The target is CutA1, a bacterial divalent ion tolerance protein.

Target sequence: MKAPNALVVVTTTETKEHAEFLARTLLEARLGTCVQIIPIHSLYRWQGAIESAGEYRLEIKTLLRCYPALERLILRHHPYETPEIIALPVVEGSAGYLEWLEGECRKA

Starting nanobody (VHH) sequence: EVQLVESGGGLVQPGRSLTLSCAASGFTISTYFLGWYRQAPGKQRELVAAIKIDNPFYADSVKGRFTISRDNAKNSIYLQMNSLRPEDTALYYCAAFGLRPGSGYWGQGTQVTVSS

A model of the two together, with the target as the first chain:
């Protein structure tokens, strides 16, 4: 019921190919257990204007203990110099899912 | 005009080597994320190798066989492809991505065919 250590980490990439590469790399390192890749349209401020671009949003199911290594892995492989990397806490989750998440992520 | 122009592709026998080159003009590559991508017939395009500043990384299928590098003085990116296999047959693209979404550049591609 409680998920105090579970996170969804969000980042974005410009191409699907890079999103898939990043997802495979982090899953193989056991820094997450599920990555959802979603095509998105972004609007953002840049040099006094509003710009837009197509991107791919990665939603990475992971644990608090994995976050520092996951952040480093994303930064190492990410095309942007300052990519979006944020962690959203999982407030509640089903017991079976949370047990699976705990068991599949690398240990402390 | 901003351009990335690939060269060095061709027909090669399995086990041999090729070097792909990518010449950039109209911008300076030194601060860009630089990559090589490939698309085989009937398949999705995939990342093959990339270099962030001086840190290269590779798809598992090419690790140990391919080497990405860059020469900032020549404004060029390279892909050394050793021990080529028929499954490396693809159109190879050079790409450069900047500091923000949508600021990337792509080349037109160079064909590599590995066949006996």
């Amino acid at each position: 019921m409680k998920a105090p250590n579970a996170l969804v980490v969000v980042t974005t990439t410009e191409t699907k190919e890079h999103a898939e590469f990043l997802a495979r790399t982090l899953l193989e390192a056991r820094l997450g257990t599920c990555v959802q890749i979603i095509p998105i349209h972004s609007l953002y401020r840049w040099q006094g204007a509003i710009e837009s671009a197509g991107e791919y949003r990665l939603e990475i199911k992971t644990l608090l203990r994995c976050y520092p290594a996951l952040e480093r892995l994303i930064l190492r492989h990410h095309p942007y110099e300052t990519p979006e990397i944020i962690a959203l806490p999982v407030v509640e989750g089903s017991a079976g899912y949370l047990e699976w998440l705990e068991g599949e992520c690398r240990k402390a | 005009e901003v351009q990335l122009v690939e060269s060095g592709g061709g027909l090669v026998q399995p086990g041999r080597s090729l070097t792909l080159s990518c010449a950039a003009s109209g911008f300076t590559i030194s601060t860009y994320f630089l990559g090589w991508y490939r698309q085989a017939p009937g398949k999705q395009r995939e990342l093959v190798a990339a270099i962030k500043i001086d840190n290269p990384f590779y798809a598992d299928s090419v690790k140990g066989r391919f080497t990405i590098s860059r020469d900032n003085a020549k404004n060029s990116i390279y892909l050394q492809m050793n021990s080529l296999r028929p499954e490396d047959t693809a159109l190879y693209y050079c790409a450069a991505f900047g500091l923000r979404p949508g600021s990337g550049y792509w080349g037109q591609g160079t064909q590599v065919t590995v066949s006996s």

All structures and binding effects here are computed predictions, not measurements.

The first variant is Arg100Asn, in the binder's CDR3 (numbering runs sequentially along each chain). Arg100 hydrogen bonds to target Tyr44 and lies against both that ring and Trp46. The variant is predicted to bind more tightly and becomes the current lead. Asn100 keeps only the Trp46 contact, while binder Leu99 gains a backbone-to-backbone hydrogen bond with target Glu81. Binder Phe97 leaves target Glu14, and binder Pro101 loses its hydrogen bond to target Tyr44 and its contact with Glu55. The benefit may come from the loop settling against Glu81 more than from asparagine itself.

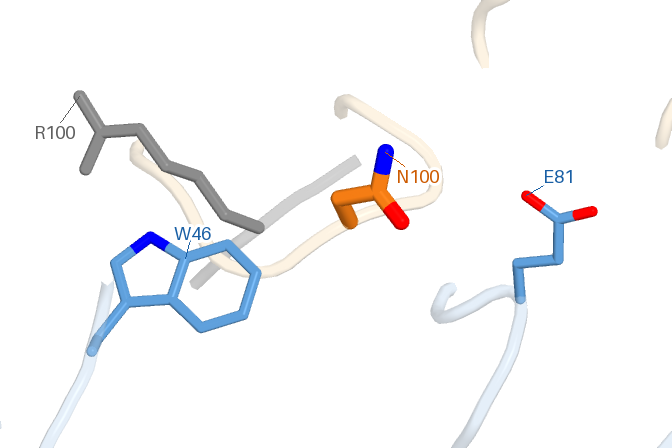
Arg100Asn near target Trp46 and Glu81, with the old binder overlaid on the new pose, the old side chain gray, the new one orange and target residues blue. Each close-up shows one of several predicted models, with close polar atoms joined by dashes; the text counts only contacts that most of the models share.

Phe57Leu changes a CDR2 ring that rests against target Phe21 and His77, both in helices. The result is a large predicted loss, and the binder can no longer be placed reliably. Leucine is still hydrophobic, but probably lacks the reach and flat face needed to engage both target rings.

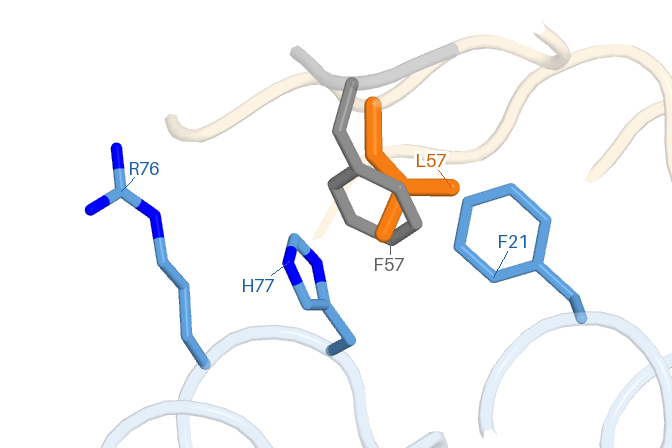
Phe57Leu with target Phe21, Arg76 and His77.

In CDR3, Phe97Met replaces a side chain that contacts target Thr15 and His18. This variant is predicted to bind much more weakly than the current lead. No dependable complex emerges to explain why, though a flexible methionine may be a poor substitute for a rigid ring against His18.

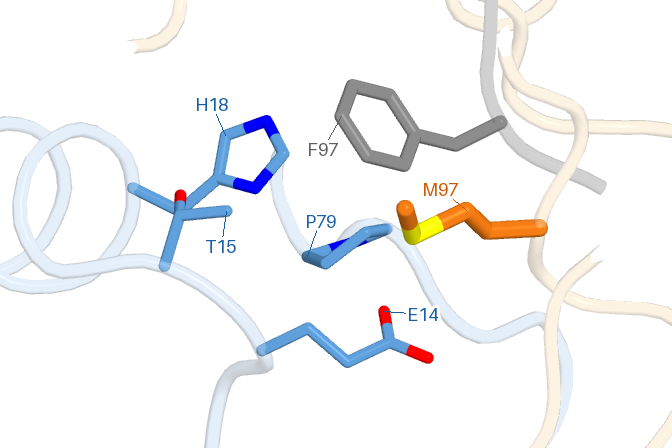
Phe97Met beside target Glu14, Thr15, His18 and Pro79.

Phe33Leu/Phe97His alters two binder rings around target His18: Phe33 in CDR1 also touches target Pro79, and Phe97 also touches target Thr15. Predicted binding falls sharply, and the binding mode becomes uncertain. A smaller side chain at 33 and a more polar one at 97 could each loosen the fit around His18, but their effects cannot be separated here.

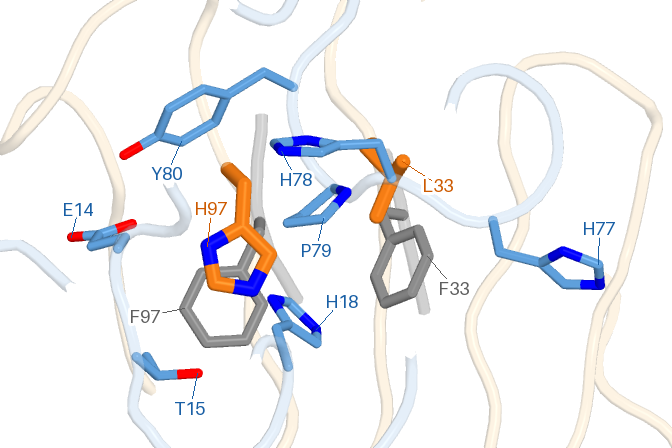
Phe33Leu/Phe97His among target residues including Thr15, His18 and Pro79.

Next is Lys52Phe in CDR2. The lysine lies against target His78 and hydrogen bonds to the backbone of Leu75, His78 and Tyr80. A large predicted loss follows, with no well-defined pose. Lysine's ammonium group suits the carbonyl oxygens exposed where a helix ends and a loop begins, and a phenyl ring, unable to donate such bonds, probably removes an anchor.

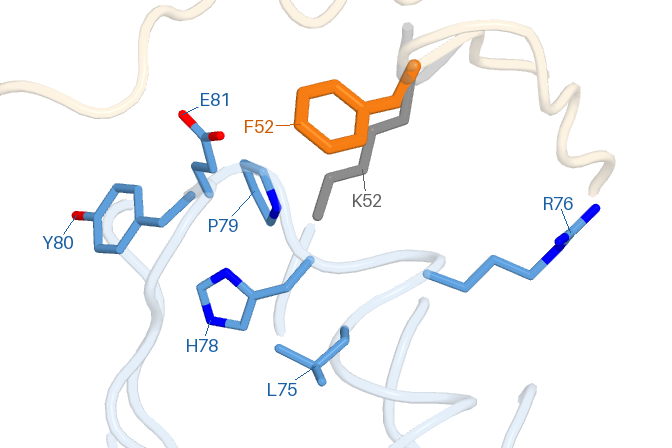
Lys52Phe overlaid on the earlier design's pose, near target Leu75, His78 and Tyr80.

Pro101Leu changes a CDR3 residue that has no persistent target contact in the current lead. The variant is predicted to bind far more weakly, and its position on the target is unresolved. Direct contacts do not explain this. Proline restricts the backbone, so it may hold CDR3 in a shape that its neighbors need.

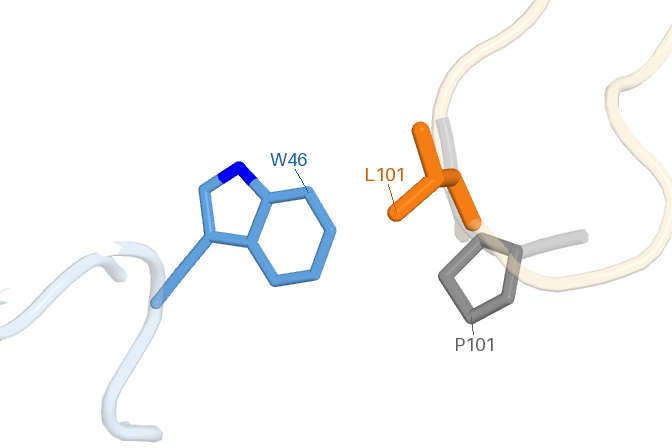
Pro101Leu with target Trp46.

Ile53Arg, in CDR2, also replaces a residue with no lasting contact to the target. It brings a predicted gain and joins Asn100 in the current lead. Arg53 forms a salt bridge with target Glu81, although the backbone bond between binder Leu99 and that glutamate is lost. A long, positive side chain appears to reach a carboxylate that isoleucine could not use.

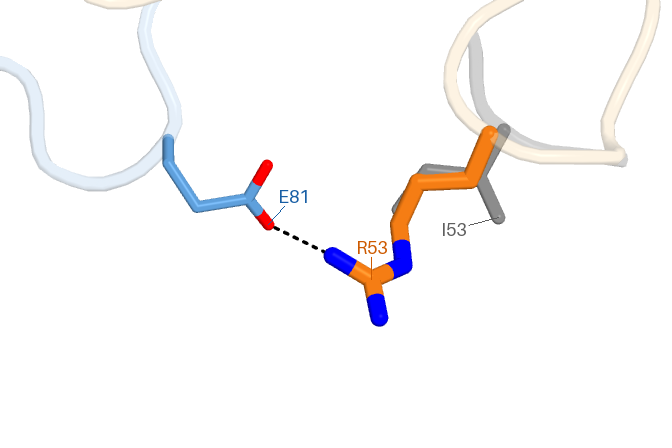
Ile53Arg with target Glu81.

Arg53Asn exchanges that arginine, salt-bridged to target Glu81, for a short amide. Binding is predicted to be much weaker. Asn53 only grazes Glu81, and a new contact between binder Pro101 and target Tyr80 does not compensate. The likely cause is the loss of charge and reach.

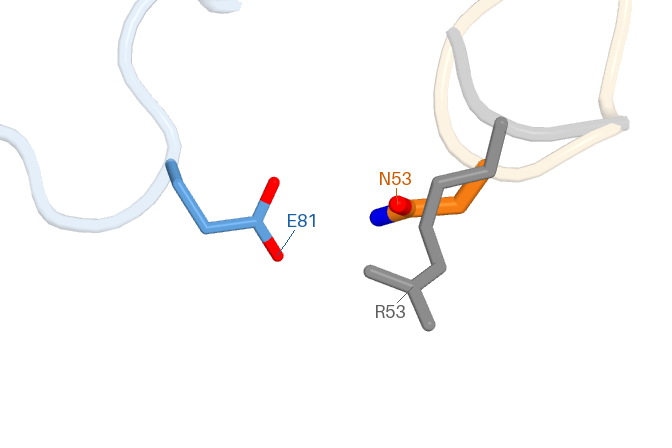
Arg53Asn beside target Glu81.

Arg53Gln/Tyr58Val puts a longer amide in place of the same arginine and shrinks binder Tyr58, which just brushes target Phe21. The pair gives a large predicted loss. Gln53 hardly reaches target Glu81, and Val58 remains marginal to Phe21. Valine may contribute, but the resemblance to Arg53Asn suggests that a neutral polar group cannot stand in for the salt bridge.

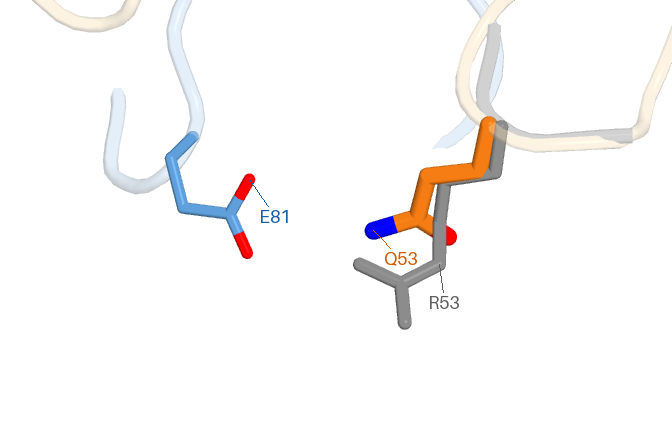
The Arg53Gln substitution with target Glu81.

Phe57Glu places an acid where the binder's ring meets target Phe21 and His77. The variant is predicted to bind much more weakly, with no convincing arrangement of the complex. A carboxylate is costly to strip of water, and it probably gets little in return beside Phe21.

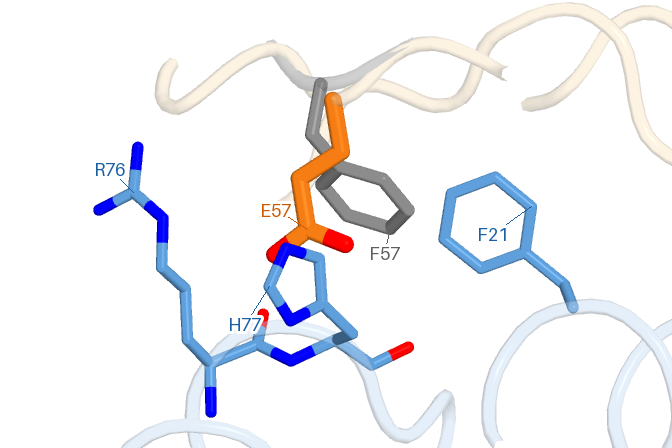
Phe57Glu overlaid on the earlier design's pose, with target Phe21, Arg76 and His77.

Phe33Ile changes the CDR1 ring, which in the current lead sits against target His18, His78 and Pro79. The predicted loss is large, and the new contacts cannot be read with confidence. A branched aliphatic group presumably fits less well than a flat ring among the histidines and proline.

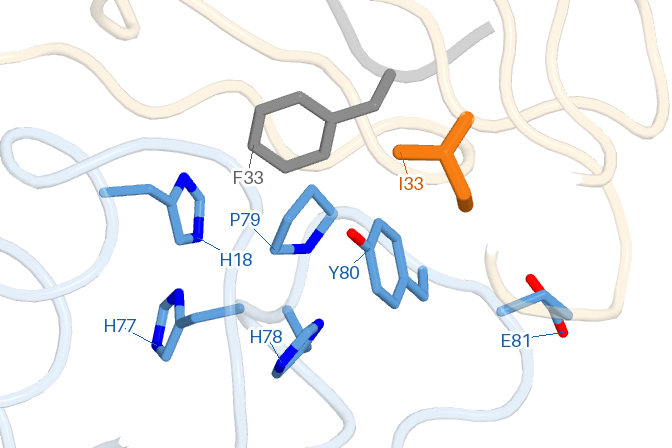
Phe33Ile with target His18 and the stretch from His77 to Glu81.

Phe57Tyr/Gly104Lys adds a hydroxyl to the ring that contacts target Phe21 and His77, and a long basic side chain at a CDR3 glycine that skims target Glu14. Together they are predicted to weaken binding greatly, leaving no trustworthy pose. The hydroxyl might be hard to accommodate, or the loop might need glycine's flexibility. Neither substitution can be blamed alone.

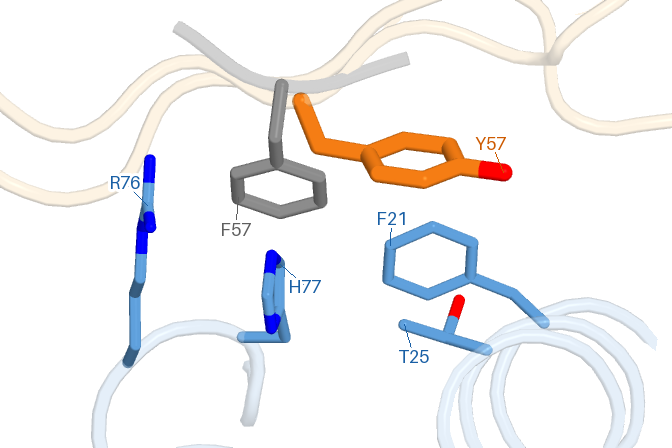
Phe57Tyr with target Phe21, Thr25, Arg76 and His77.

With Phe33Val, a small branched side chain replaces the ring that meets target His18, His78 and Pro79. This variant is predicted to bind far more weakly, and its placement is again uncertain. As with isoleucine, hydrophobicity alone seems insufficient, and valine offers even less surface.

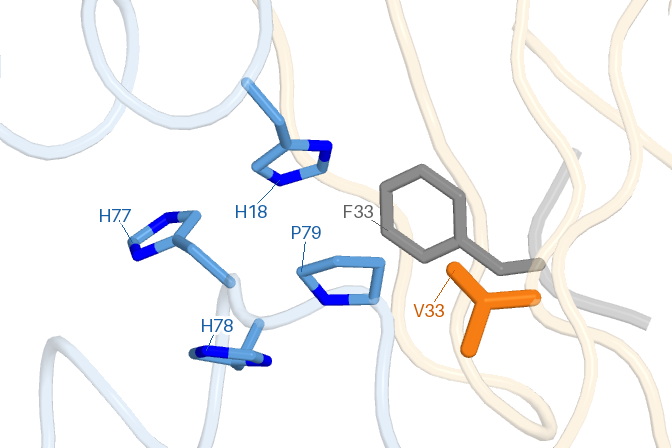
Phe33Val beside target His18, His77, His78 and Pro79.

Tyr58Ala/Leu99Gly trims two binder side chains: Tyr58, at the fringe of target Phe21, and Leu99, which leans on target Glu81. The variant is predicted to bind more tightly, so both substitutions enter the current lead alongside Arg53 and Asn100. Ala58 still makes little contact with Phe21. Gly99 restores the backbone-to-backbone hydrogen bond with Glu81, and binder Pro101 now rests on target Tyr80. Glycine may let CDR3 settle closer to this target loop, though the gain belongs to the pair.

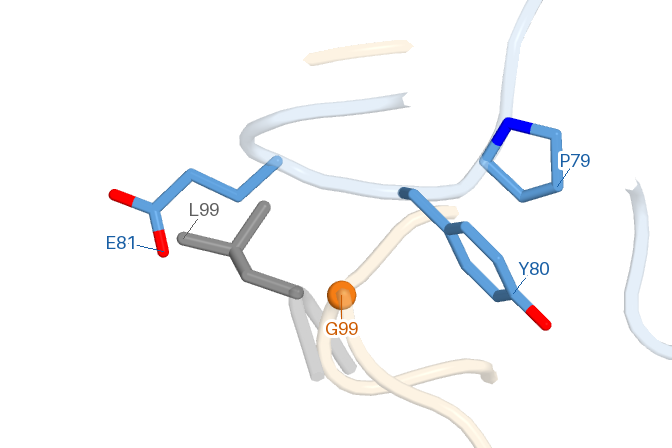
Leu99Gly with target Pro79, Tyr80 and Glu81.

Phe33Trp enlarges the ring lying against target His18, His78 and Pro79. The outcome is a large predicted loss. Trp33 keeps the His18 and Pro79 contacts and hydrogen bonds to the backbone of target His77, but neither it nor binder Lys52 now packs against His78. The indole is probably too bulky, disturbing the local fit by more than its hydrogen bond repays.

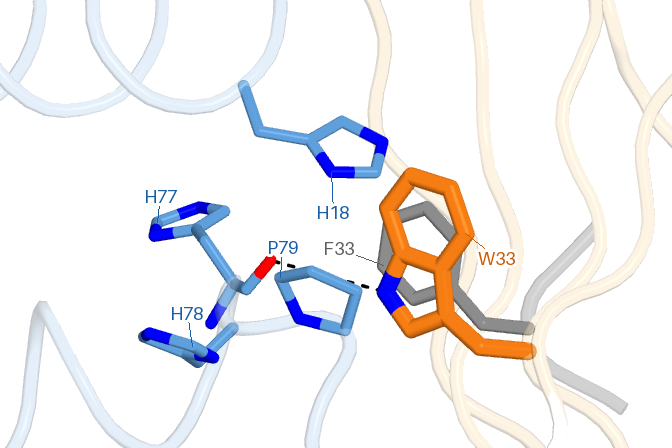
Phe33Trp among target His18, His77, His78 and Pro79.

Pro56Gln/Ala59Phe changes two CDR2 residues, a proline with no consistent target contact and an alanine that sits against target Phe21. Predicted binding drops steeply. Gln56 stays clear of the target and Phe59 still meets Phe21. Binder Asn55 gains packing and a hydrogen bond with target Arg76, and binder Phe97 regains target Glu14, but the bond between binder Gly99 and target Glu81 disappears. Bulk at 59 may shift the binder, or removing the proline may reshape CDR2. In either case, the added contacts do not amount to a better fit.

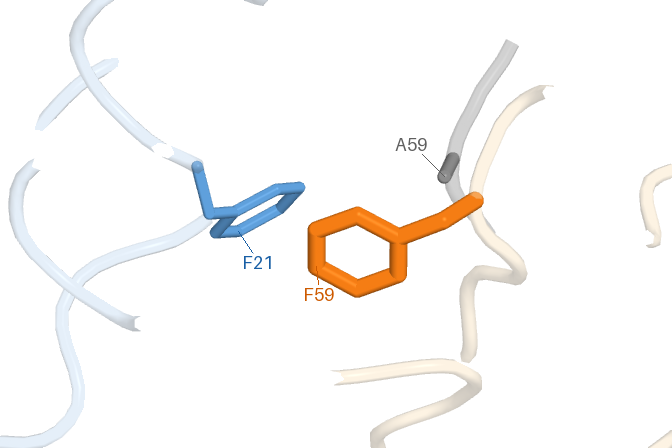
Ala59Phe with target Phe21.

Asn100Arg returns the starting residue to a position where asparagine touches target Trp46. Predicted binding is essentially unchanged, and the current lead keeps Asn100. Arg100 retains the Trp46 contact and adds a salt bridge to target Glu51, with no evident net benefit. The earlier preference for asparagine therefore seems to depend on context: with glycine at binder position 99, the backbone bond to target Glu81 apparently survives either residue.

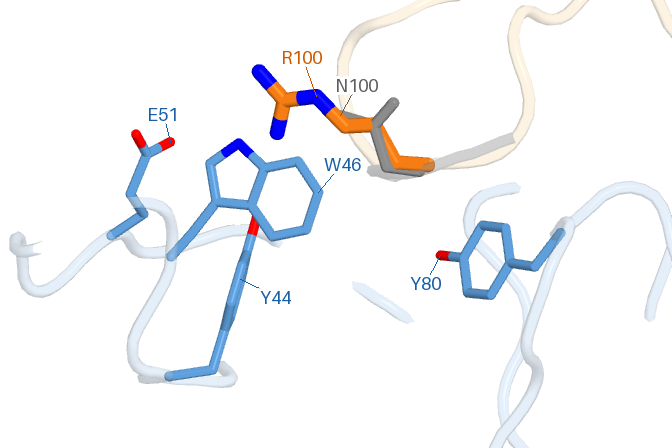
Asn100Arg with target Tyr44, Trp46, Glu51 and Tyr80.

Phe33Asn brings a small polar side chain to the contact with target His18, His78 and Pro79. The variant is predicted to bind much more weakly and has no clear docking geometry. An amide can hydrogen bond, but it probably cannot replace the broad surface of the ring.

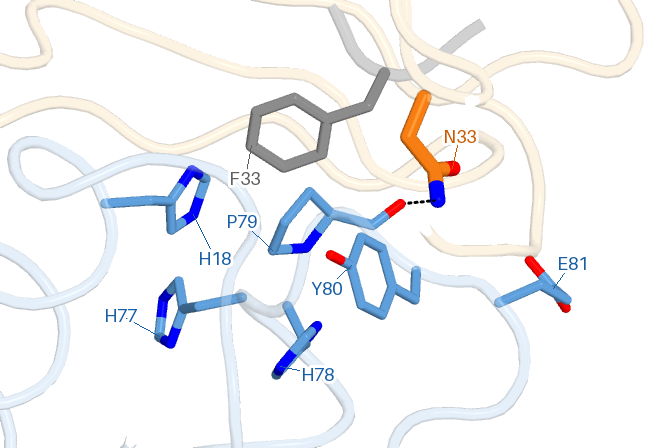
Phe33Asn with target His18 and residues His77 through Glu81.

Phe33Tyr/Ala58Ser adds a hydroxyl at each of two binder sites, the ring against target His18, His78 and Pro79 and the alanine at the edge of target Phe21. It is predicted to bind about as tightly as the current lead, and neither substitution is carried forward. Tyr33 preserves the ring's contacts and hydrogen bonds to the backbone of target His77, while Ser58 stays peripheral. Binder Lys52 loses its bond to the backbone of target Tyr80, so the polar gain and loss may cancel. Unlike tryptophan, tyrosine keeps the packing on His78, which may be why it is tolerated.

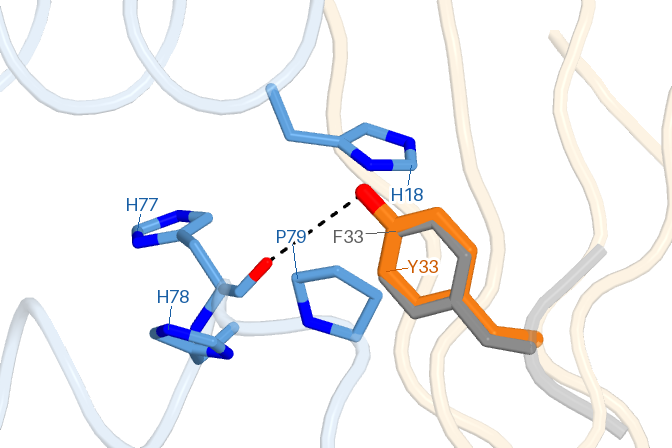
Phe33Tyr beside target His18, His77, His78 and Pro79.

The best design overall is Ile53Arg/Tyr58Ala/Leu99Gly/Arg100Asn. It is predicted to bind far more tightly than the starting nanobody, although confidence in its modeled interface is only moderate.

Final sequence: EVQLVESGGGLVQPGRSLTLSCAASGFTISTYFLGWYRQAPGKQRELVAAIKRDNPFAADSVKGRFTISRDNAKNSIYLQMNSLRPEDTALYYCAAFGGNPGSGYWGQGTQVTVSS

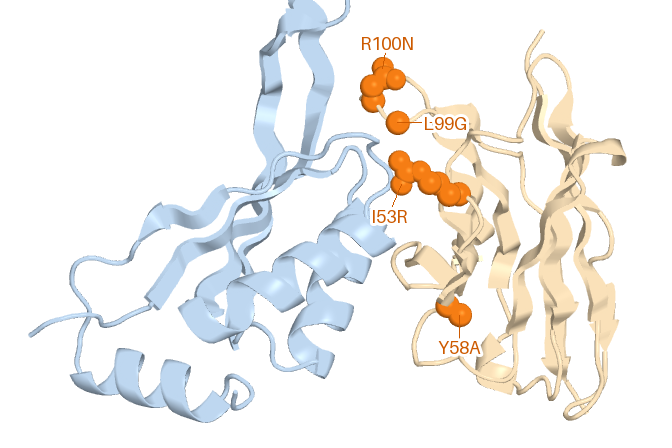
The whole final complex, with the target pale blue, the binder pale orange and side chains that differ from the start shown as orange spheres.

Against CutA1, the predictions favor an aromatic core: binder Phe33 on target His18, His78 and Pro79, binder Phe57 on target Phe21 and His77, and binder Phe97 on target Thr15 and His18. Position 33 prefers a single six-membered ring, with tyrosine tolerated in the one pairing tried. Framework contacts flank this core, with binder Tyr37 on target Glu17 and His18, binder Arg45 salt-bridged to Glu17, and binder Leu47 on target Phe21. Their importance is untested, as is the effect of binder Asp60 lying near the like charge of target Glu28.

Along the target segment from Leu75 to Glu81, the predictions favor well-placed polar groups from the binder: Lys52 for the backbone carbonyls, Arg53 for the Glu81 carboxylate, and the main chain of residue 99 for the Glu81 backbone. Small residues at binder positions 58 and 99 are favored as a pair, Pro101 is worth keeping, and position 100 then accepts asparagine or arginine against target Trp46.

The predictions disfavor replacing the core rings with aliphatic or small polar side chains, enlarging position 33 to tryptophan, and removing the positive charge at 52 or 53. Phe57Tyr/Gly104Lys and Pro56Gln/Ala59Phe are also disfavored as combinations. An extra hydrogen bond or salt bridge does not by itself bring a predicted gain, and is best weighed against what it displaces.